The target is an NAD(P)-binding domain-containing protein from Lactobacillaceae, and the binder is a 114-residue nanobody, numbered sequentially along its chain.

Target sequence: MKVFVIGAHGQVGQQLVQSLLAQGDTVTGGYRDPATQAPAAAPRLISTKLDLDDTIGQMASLFTGQDAVAFAAGSRGKALLRVDLDGAIKAERAAEQAGVQRFVMLSALNAEQPGQWPAALYDYYIAKYYADEWLKRNTQLNYVIVQPGALTNDAGTGKVTLTPAGTAAIPRADVAAAIAAVLHSSLQRTTIKLASGPDLISDVIK

Starting nanobody: DVQLQESGGGLVQAGGSLRLSCAASGSLDDFYVVGWWRQAPGKEREFVARIMGDGSTRLADSVKGRFTISIDSAENTLALQMNRLKPEDTAVYYCFAYDGAYYWGQGTQVTVSS

Predicted structure:
Amino acid sequence: MKVFVIGAHGQVGQQLVQSLLAQGDTVTGGYRDPATQAPAAAPRLISTKLDLDDTIGQMASLFTGQDAVAFAAGSRGKALLRVDLDGAIKAERAAEQAGVQRFVMLSALNAEQPGQWPAALYDYYIAKYYADEWLKRNTQLNYVIVQPGALTNDAGTGKVTLTPAGTAAIPRADVAAAIAAVLHSSLQRTTIKLASGPDLISDVIK
Amino acid sequence: DVQLQESGGGLVQAGGSLRLSCAASGSLDDFYVVGWWRQAPGKEREFVARIMGDGSTRLADSVKGRFTISIDSAENTLALQMNRLKPEDTAVYYCFAYDGAYYWGQGTQVTVSS
Repeated sequence: MKVFVIGAHGQVGQQLVQSLLAQGDTVTGGYRDPATQAPAAAPRLISTKLDLDDTIGQMASLFTGQDAVAFAAGSRGKALLRVDLDGAIKAERAAEQAGVQRFVMLSALNAEQPGQWPAALYDYYIAKYYADEWLKRNTQLNYVIVQPGALTNDAGTGKVTLTPAGTAAIPRADVAAAIAAVLHSSLQRTTIKLASGPDLISDVIK
Repeated sequence: DVQLQESGGGLVQAGGSLRLSCAASGSLDDFYVVGWWRQAPGKEREFVARIMGDGSTRLADSVKGRFTISIDSAENTLALQMNRLKPEDTAVYYCFAYDGAYYWGQGTQVTVSS
């Protein structure tokens, strides 16, 4: 499978690139500055410049010929409107314009439930919620929205739950492995909620 | 691993001021959100103030106009200036940071006497 990873330099994005390569995919990583951000050259790894301030047409040209797009970008709060919200929506629209049907969105647990949003993260959740809603309501993409609990930097376990508690957590490595599995799965136009748990990823994401 | 350490708590009379500081082991510029929560005895932890990565701030309605949140980039510290303190501001104040994971300080006690 040919997969374009948006946000390939991010903490989840770097691990997603590695998980996709390990399972035999051809990966194009999008980097704002490939000269400083791209990993060492590797078989089946292509590194390209992607700026989420580019036009939809420019991004669609980058996505042409890909089997899937995965969105794992974030601005670290520096540009919620332009990157986390508008950048995500433009990527969704660019995928449609390029004829790429498979789209995976890295979102946040319970983004569709504003009553559960932490007060300190409210603006972050606004961006995640409305980017998720555009994908669901305004595109025909074969999407999957992945909503992990709180991220950790622990080593991955390869084991998850799809029915997390509201305070649940998950290693970034397992989020990346789960997204890589989702891209190859039969899941269509749905949201999955994700945390550490007892189930092998291969058993629950098919 | 990120470590956060609060300082500047203490006892103050109503109407007084305190300035809390939070030192971080990593750059505060690397987080989506940094800020303050508080917990009064027998109550749930409540939001006080935060700064986003773009420098924008938000304060809880209960402290708006009295508290100011800021970052000193040269010192890599987060500050909470608390003015016109009231007895209901009595709480343990926690510094927090978020980068997809949550990081919390140990807390500093603020006590406002009437």

The site combines a basic loop (Arg76, Gly77, Lys78), a largely nonpolar loop (Ala119, Ala120, Leu121) followed by helical Asp123 and Tyr124, a strand carrying Ala150 and Leu151, and Arg172 on another helix. All structures here are predicted, and every outcome is computed from their interfaces rather than measured. Each design is made from the best design so far, and its substitutions are carried forward only if it outperforms that design.

## Design 1

D29S + G53Q + F96M is predicted to destabilize the complex severely, leaving no reliable pose. Beforehand, the binder's Asp29 (CDR1) and Gly53 (CDR2) only graze the target's basic loop, while Phe96 (CDR3) rests on its Ala120. Lost charge, added bulk or the missing ring could each be responsible.

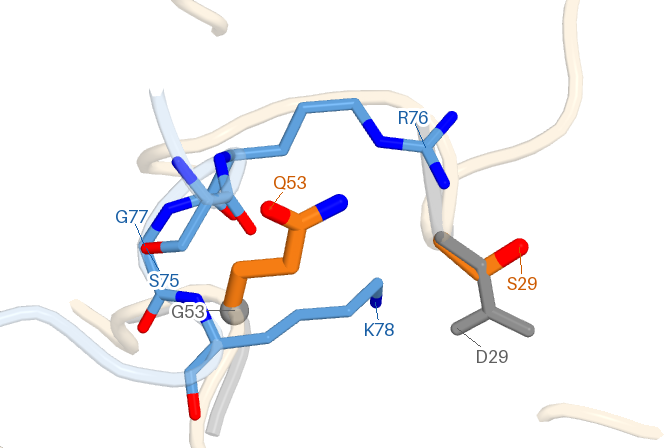
G53Q and D29S are overlaid on the earlier pose near target residues Ser75 to Lys78, with old side chains gray, new ones orange and the target blue. These views use one predicted model apiece and draw its polar contacts as dashes; the text goes by what most predictions agree on, which may be fewer bonds.

## Design 2

A101D underperforms heavily in silico. Ala101 in CDR3 lies against the target's Leu151, whereas the aspartate variant cannot be placed with confidence. A carboxylate probably pays too much to shed water beside a leucine.

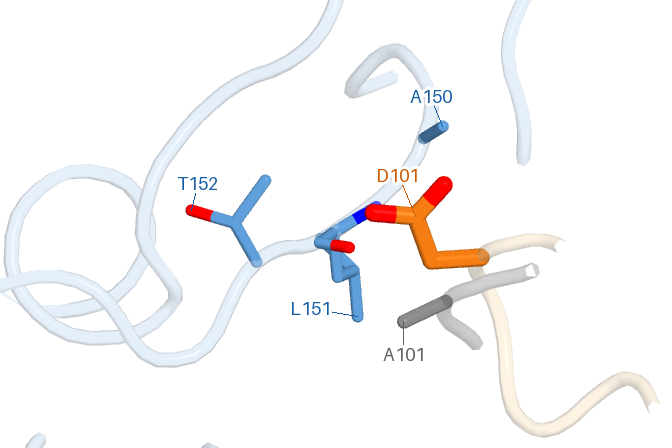
A101D is overlaid on the earlier pose beside the target's Ala150, Leu151 and Thr152.

## Design 3

Y32H + G53R + D54N is predicted to bind far more weakly, with no dependable pose. Originally, Tyr32 in CDR1 contacts the target's Arg76 and Tyr124, and Asp54 in CDR2 hydrogen-bonds backbone to backbone with its Gly77 while leaning on Lys78. Adding arginine and removing an acid may both be unfavorable beside this positive loop.

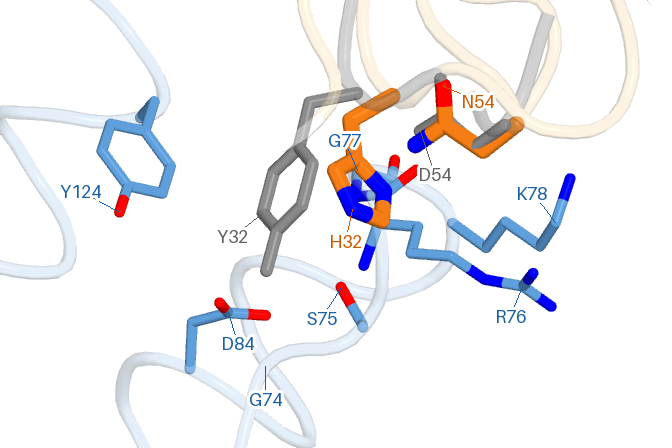
Y32H and D54N are overlaid on the earlier pose near the target's Arg76, Gly77, Lys78 and Tyr124.

## Design 4

F31V is predicted to improve binding and is carried forward. Both phenylalanine and valine at this CDR1 position merely brush the target's Arg76, so local contacts do not explain the gain. Elsewhere, the binder's Asp1 gains a hydrogen bond to target Asn153 and its Arg50 settles against Ala120, while its Tyr102 leaves Leu121. The smaller residue may allow a subtly different seating.

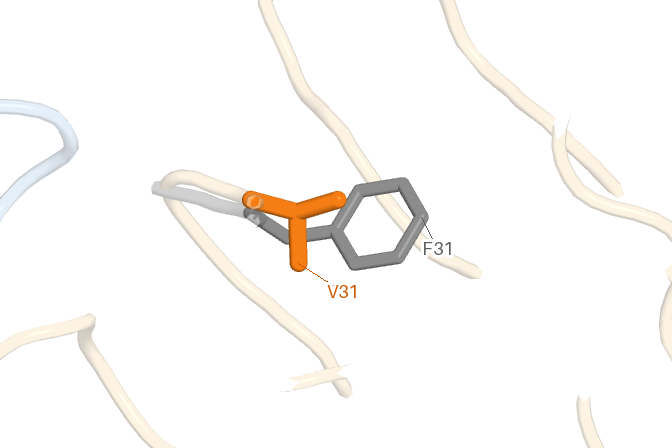
F31V is shown with no target residue close enough to draw.

## Design 5

V33A is predicted to impair binding greatly. Val33 in CDR1 sits against the target's Leu121, which alanine hardly reaches. The binder's Met52 also loses target Gly77 and Leu80, and its Asp99 loses a hydrogen bond to Gln11. Binder Arg50 gains a hydrogen bond to the Ala120 backbone and Ala101 gains contact with Leu151, but in this background these apparently fail to compensate.

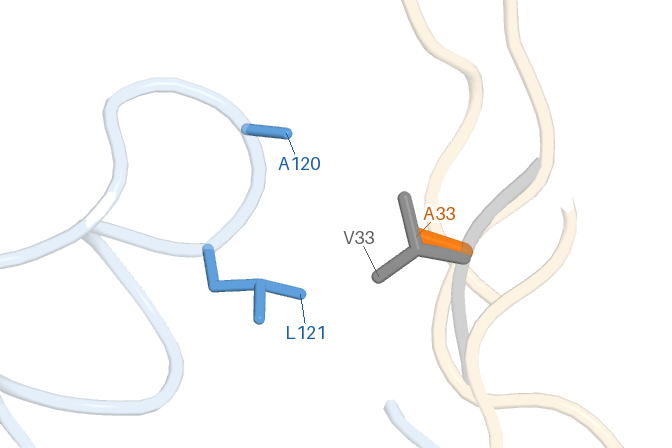
V33A is shown beside the target's Ala120 and Leu121.

## Design 6

R50A + D54E + D99E strongly underperforms in silico and yields no trustworthy pose. In the best design so far, Arg50 (CDR2) forms a salt bridge with the target's Asp123, Asp54 meets its basic loop, and Asp99 (CDR3) engages its Gln11 and Arg172. Alanine cannot form that bridge, and the longer glutamates may misplace their charges, though no effect is isolated.

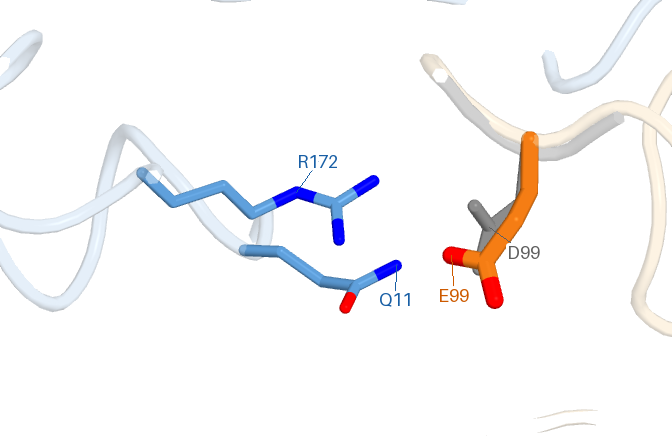
D99E is overlaid on the earlier pose with the target's Gln11 and Arg172.

## Design 7

D29K is predicted to destabilize the complex sharply, and the pose becomes uncertain. The binder's Asp29 has a backbone-mediated hydrogen bond with the target's Lys78. Lysine could in principle keep such a bond, so repulsion from the basic loop is a plausible explanation.

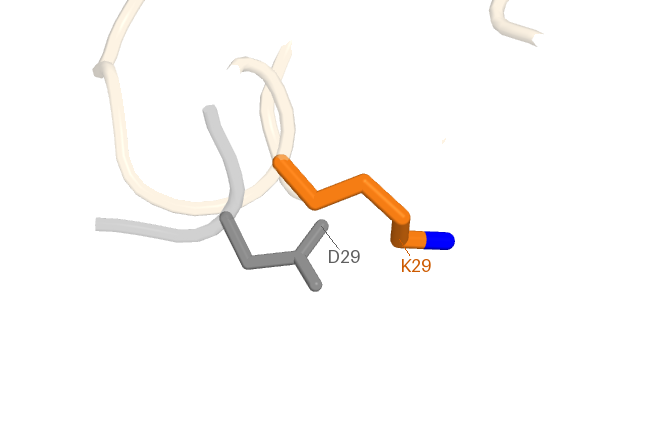
D29K is shown with no target residue within drawing range.

## Design 8

With D30F + D54A + Y102W, the nanobody is predicted to bind much more weakly and finds no convincing pose. Previously, Asp30 (CDR1) and Asp54 hydrogen-bond to the target's basic loop through backbone atoms, and Tyr102 (CDR3) covers its Ala150. Removing both acids plausibly weakens electrostatic attraction, although the larger tryptophan might also fit poorly.

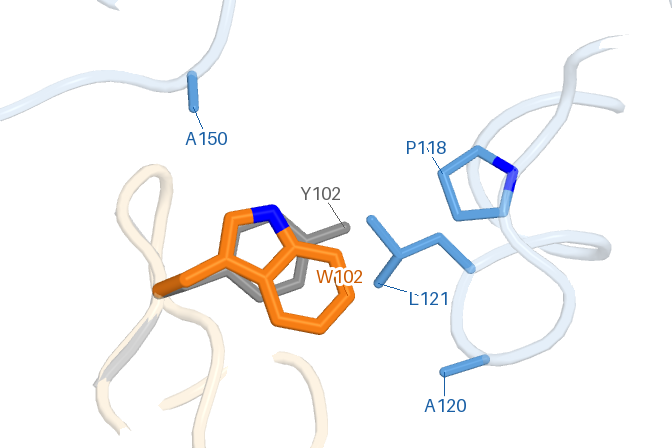
Y102W is overlaid on the earlier pose among the target's Pro118, Ala120, Leu121 and Ala150.

## Design 9

V31F + Y98F + Y102Q is predicted to impair binding substantially. In CDR3, Phe98 keeps the tyrosine's contact with target Leu121 and adds Tyr124, but Gln102 gives up Ala150 and only skims Leu151. The restored Phe31 remains peripheral. Binder Tyr32 and Ala101 gain target Leu80 and Leu151, respectively, while Met52 and Phe96 lose Gly77 and Ala120. Undoing F31V and removing the ring at 102 are both plausible costs.

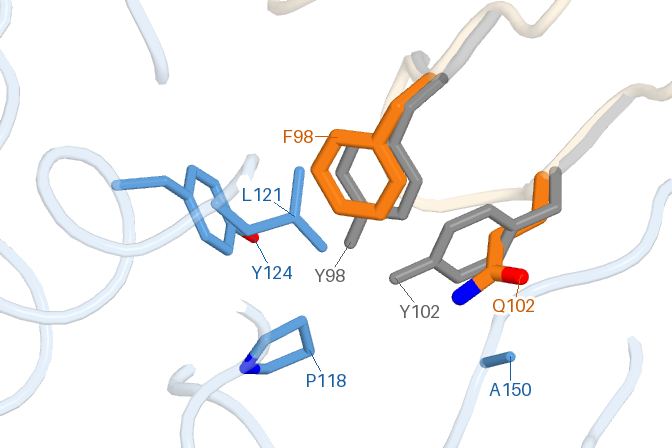
Y98F and Y102Q are shown with the target's Pro118, Leu121, Tyr124 and Ala150.

## Design 10

Y32F + R50L + D99G underperforms by a wide margin in silico, without a credible pose. The binder's Tyr32 had hydrogen-bonded to the target backbone at Ser75 and Arg76, and phenylalanine lacks its hydroxyl. Perhaps more important, replacing Arg50 and Asp99 removes the charges that pair with target Asp123 and Arg172.

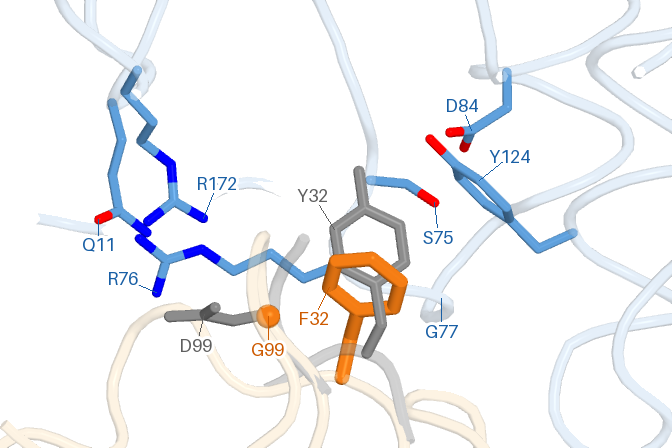
Y32F and D99G are overlaid on the earlier pose near the target's Gln11, Arg76, Tyr124 and Arg172.

## Design 11

G100S is predicted to destabilize the complex greatly. Gly100 in CDR3 forms a main-chain hydrogen bond with the backbone of target Leu151, and with serine no reliable pose remains. This close approach may require glycine's small size or its unusual backbone angles.

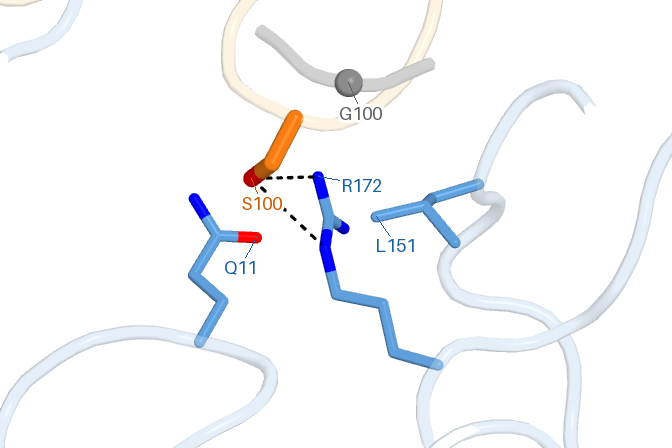
G100S is shown near the target's Gln11, Leu151 and Arg172.

## Design 12

G100F is predicted to bind far more weakly, and its placement is unresolved. A hydrophobic ring is no better a replacement than serine for the binder glycine that pairs with target Leu151, suggesting a constraint of shape more than polarity.

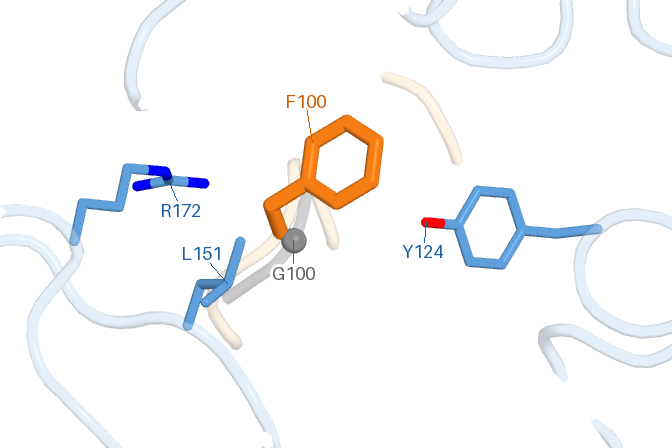
G100F is shown near the target's Tyr124, Leu151 and Arg172.

## Design 13

Y98H is predicted to impair binding severely, leaving the pose in doubt. The binder's Tyr98 rests on the target's Leu121. Histidine is also aromatic, but its smaller, more polar ring probably covers a leucine less well.

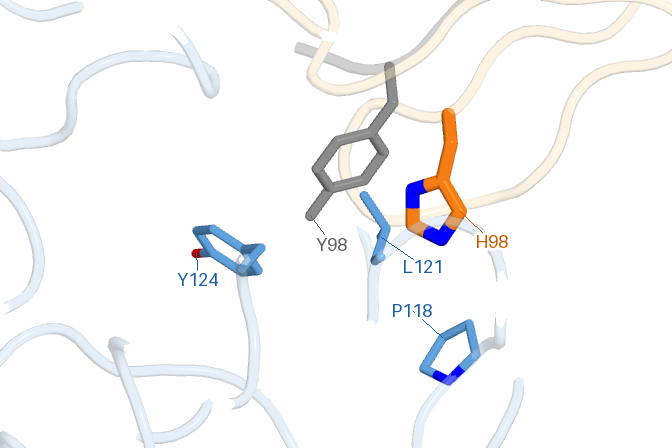
Y98H is shown with the target's Pro118, Leu121 and Tyr124.

## Design 14

V31P markedly underperforms in silico and gives no dependable pose. The binder's Val31 scarcely contacts target Arg76, so lost packing explains little. Proline may instead distort CDR1, displacing neighbors that engage the basic loop.

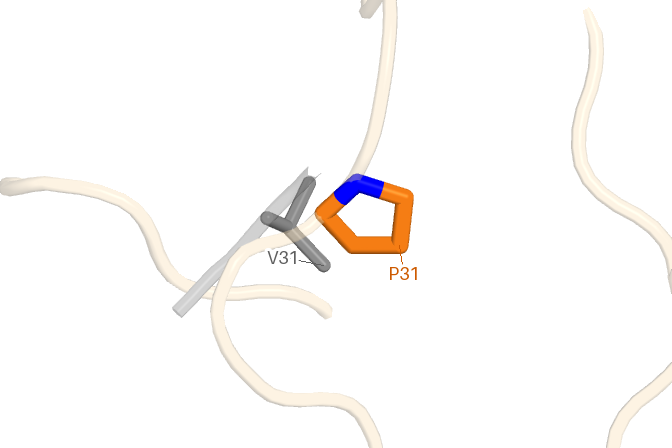
V31P is overlaid on the earlier pose, with no target residue near enough to draw.

## Design 15

Y32M + G100D + Y102E is predicted to bind much more weakly, with no confident placement. It removes the binder rings that lie against target Arg76, Tyr124 and Ala150, along with the glycine paired to Leu151. Given the single substitutions at 100, G100D might suffice, but it is not tested alone.

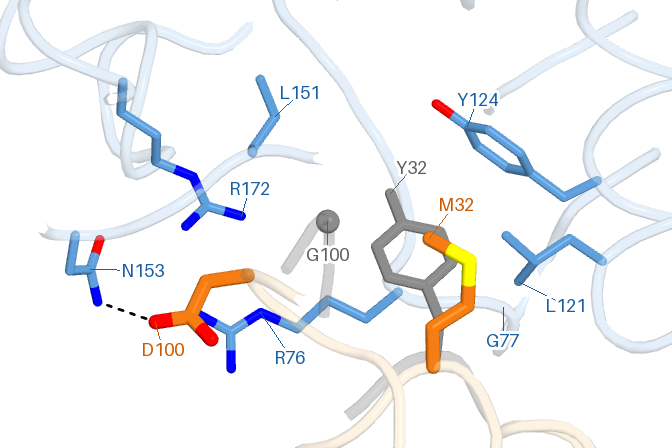
Y32M and G100D are shown near the target's Arg76, Tyr124, Leu151 and Arg172.

## Design 16

V33I + R58N + Y98W is predicted to destabilize the complex strongly, and no reliable pose emerges. The binder's Val33 and Tyr98 both touch target Leu121, so enlarging them together may cause crowding. Asparagine also cannot keep the salt bridge from Arg58 (CDR2) to the target's Asp123.

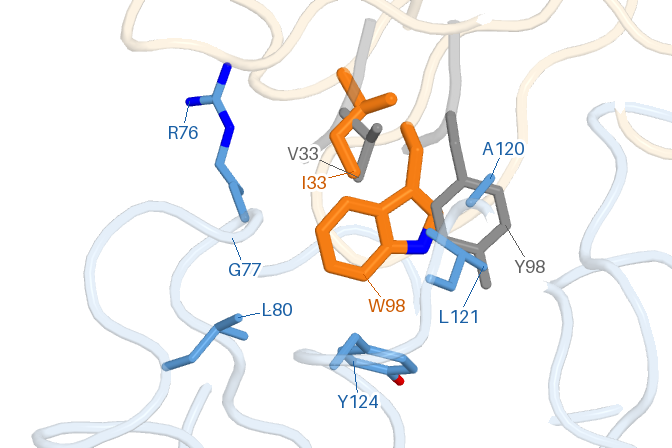
Y98W and V33I are shown with the target's Leu80, Ala120, Leu121 and Tyr124.

## Design 17

Y32I + V33A + Y98F outperforms the best design so far in silico and is retained. The binder's Ile32 keeps contact with target Arg76 and Tyr124 but gives up the tyrosine's hydrogen bonds. Ala33 largely withdraws from target Leu121, while Phe98 spans Leu121 and Tyr124. Binder Tyr102 regains Leu121, Ala101 meets Leu151, and Arg50 hydrogen-bonds to the Ala120 backbone, although Met52 loses Gly77 and Leu80.

V33A alone, and Y98F with other partners, both underperform, so context evidently matters. Unlike in design 5, the binder's Asp99 keeps its bond to target Gln11, and the CDR3 rings may make up for the smaller Ala33. No single substitution can be credited.

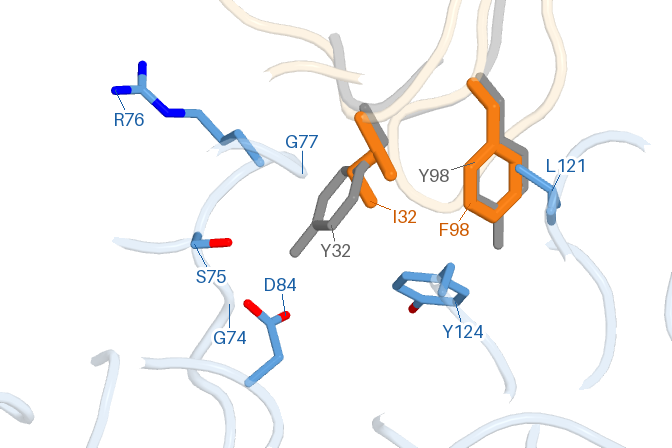
Y32I and Y98F are shown with the target's Arg76, Gly77, Leu121 and Tyr124.

## The resulting interface

The best design overall is design 17, which carries F31V + Y32I + V33A + Y98F. It has a confidently modelled interface and is predicted to bind far more tightly than the starting nanobody.

Final nanobody: DVQLQESGGGLVQAGGSLRLSCAASGSLDDVIAVGWWRQAPGKEREFVARIMGDGSTRLADSVKGRFTISIDSAENTLALQMNRLKPEDTAVYYCFAFDGAYYWGQGTQVTVSS

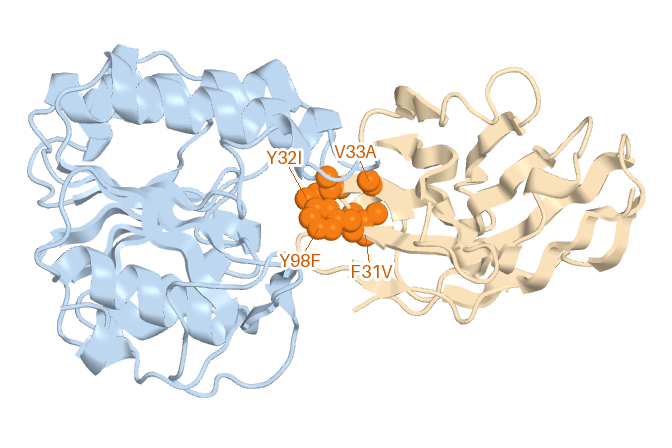
The final complex is shown with the target pale blue, the binder pale orange and the side chains that differ from the start as orange spheres.

The predictions favor a nonpolar center flanked by complementary charges. Binder Trp37, Phe47 and Phe96 cover the target's Ala120, while Phe98 and Tyr102 cover Leu121 and Ile32 joins Phe98 on Tyr124. Around them, the favored binder keeps Asp29, Asp30 and Asp54 toward the basic loop, Arg50 toward Asp123, and Asp99 toward Arg172 and Gln11, although of these only position 29 is tested alone. Against target Leu151, the predictions favor glycine at binder position 100 and a small nonpolar residue at 101, and in CDR1 they prefer valine at 31.

They disfavor a positive charge at binder position 29, proline at 31, histidine at 98, a side chain at 100 and an acid at 101. Alanine at 33 is favored only in the company of Ile32 and Phe98, so these positions are best designed together.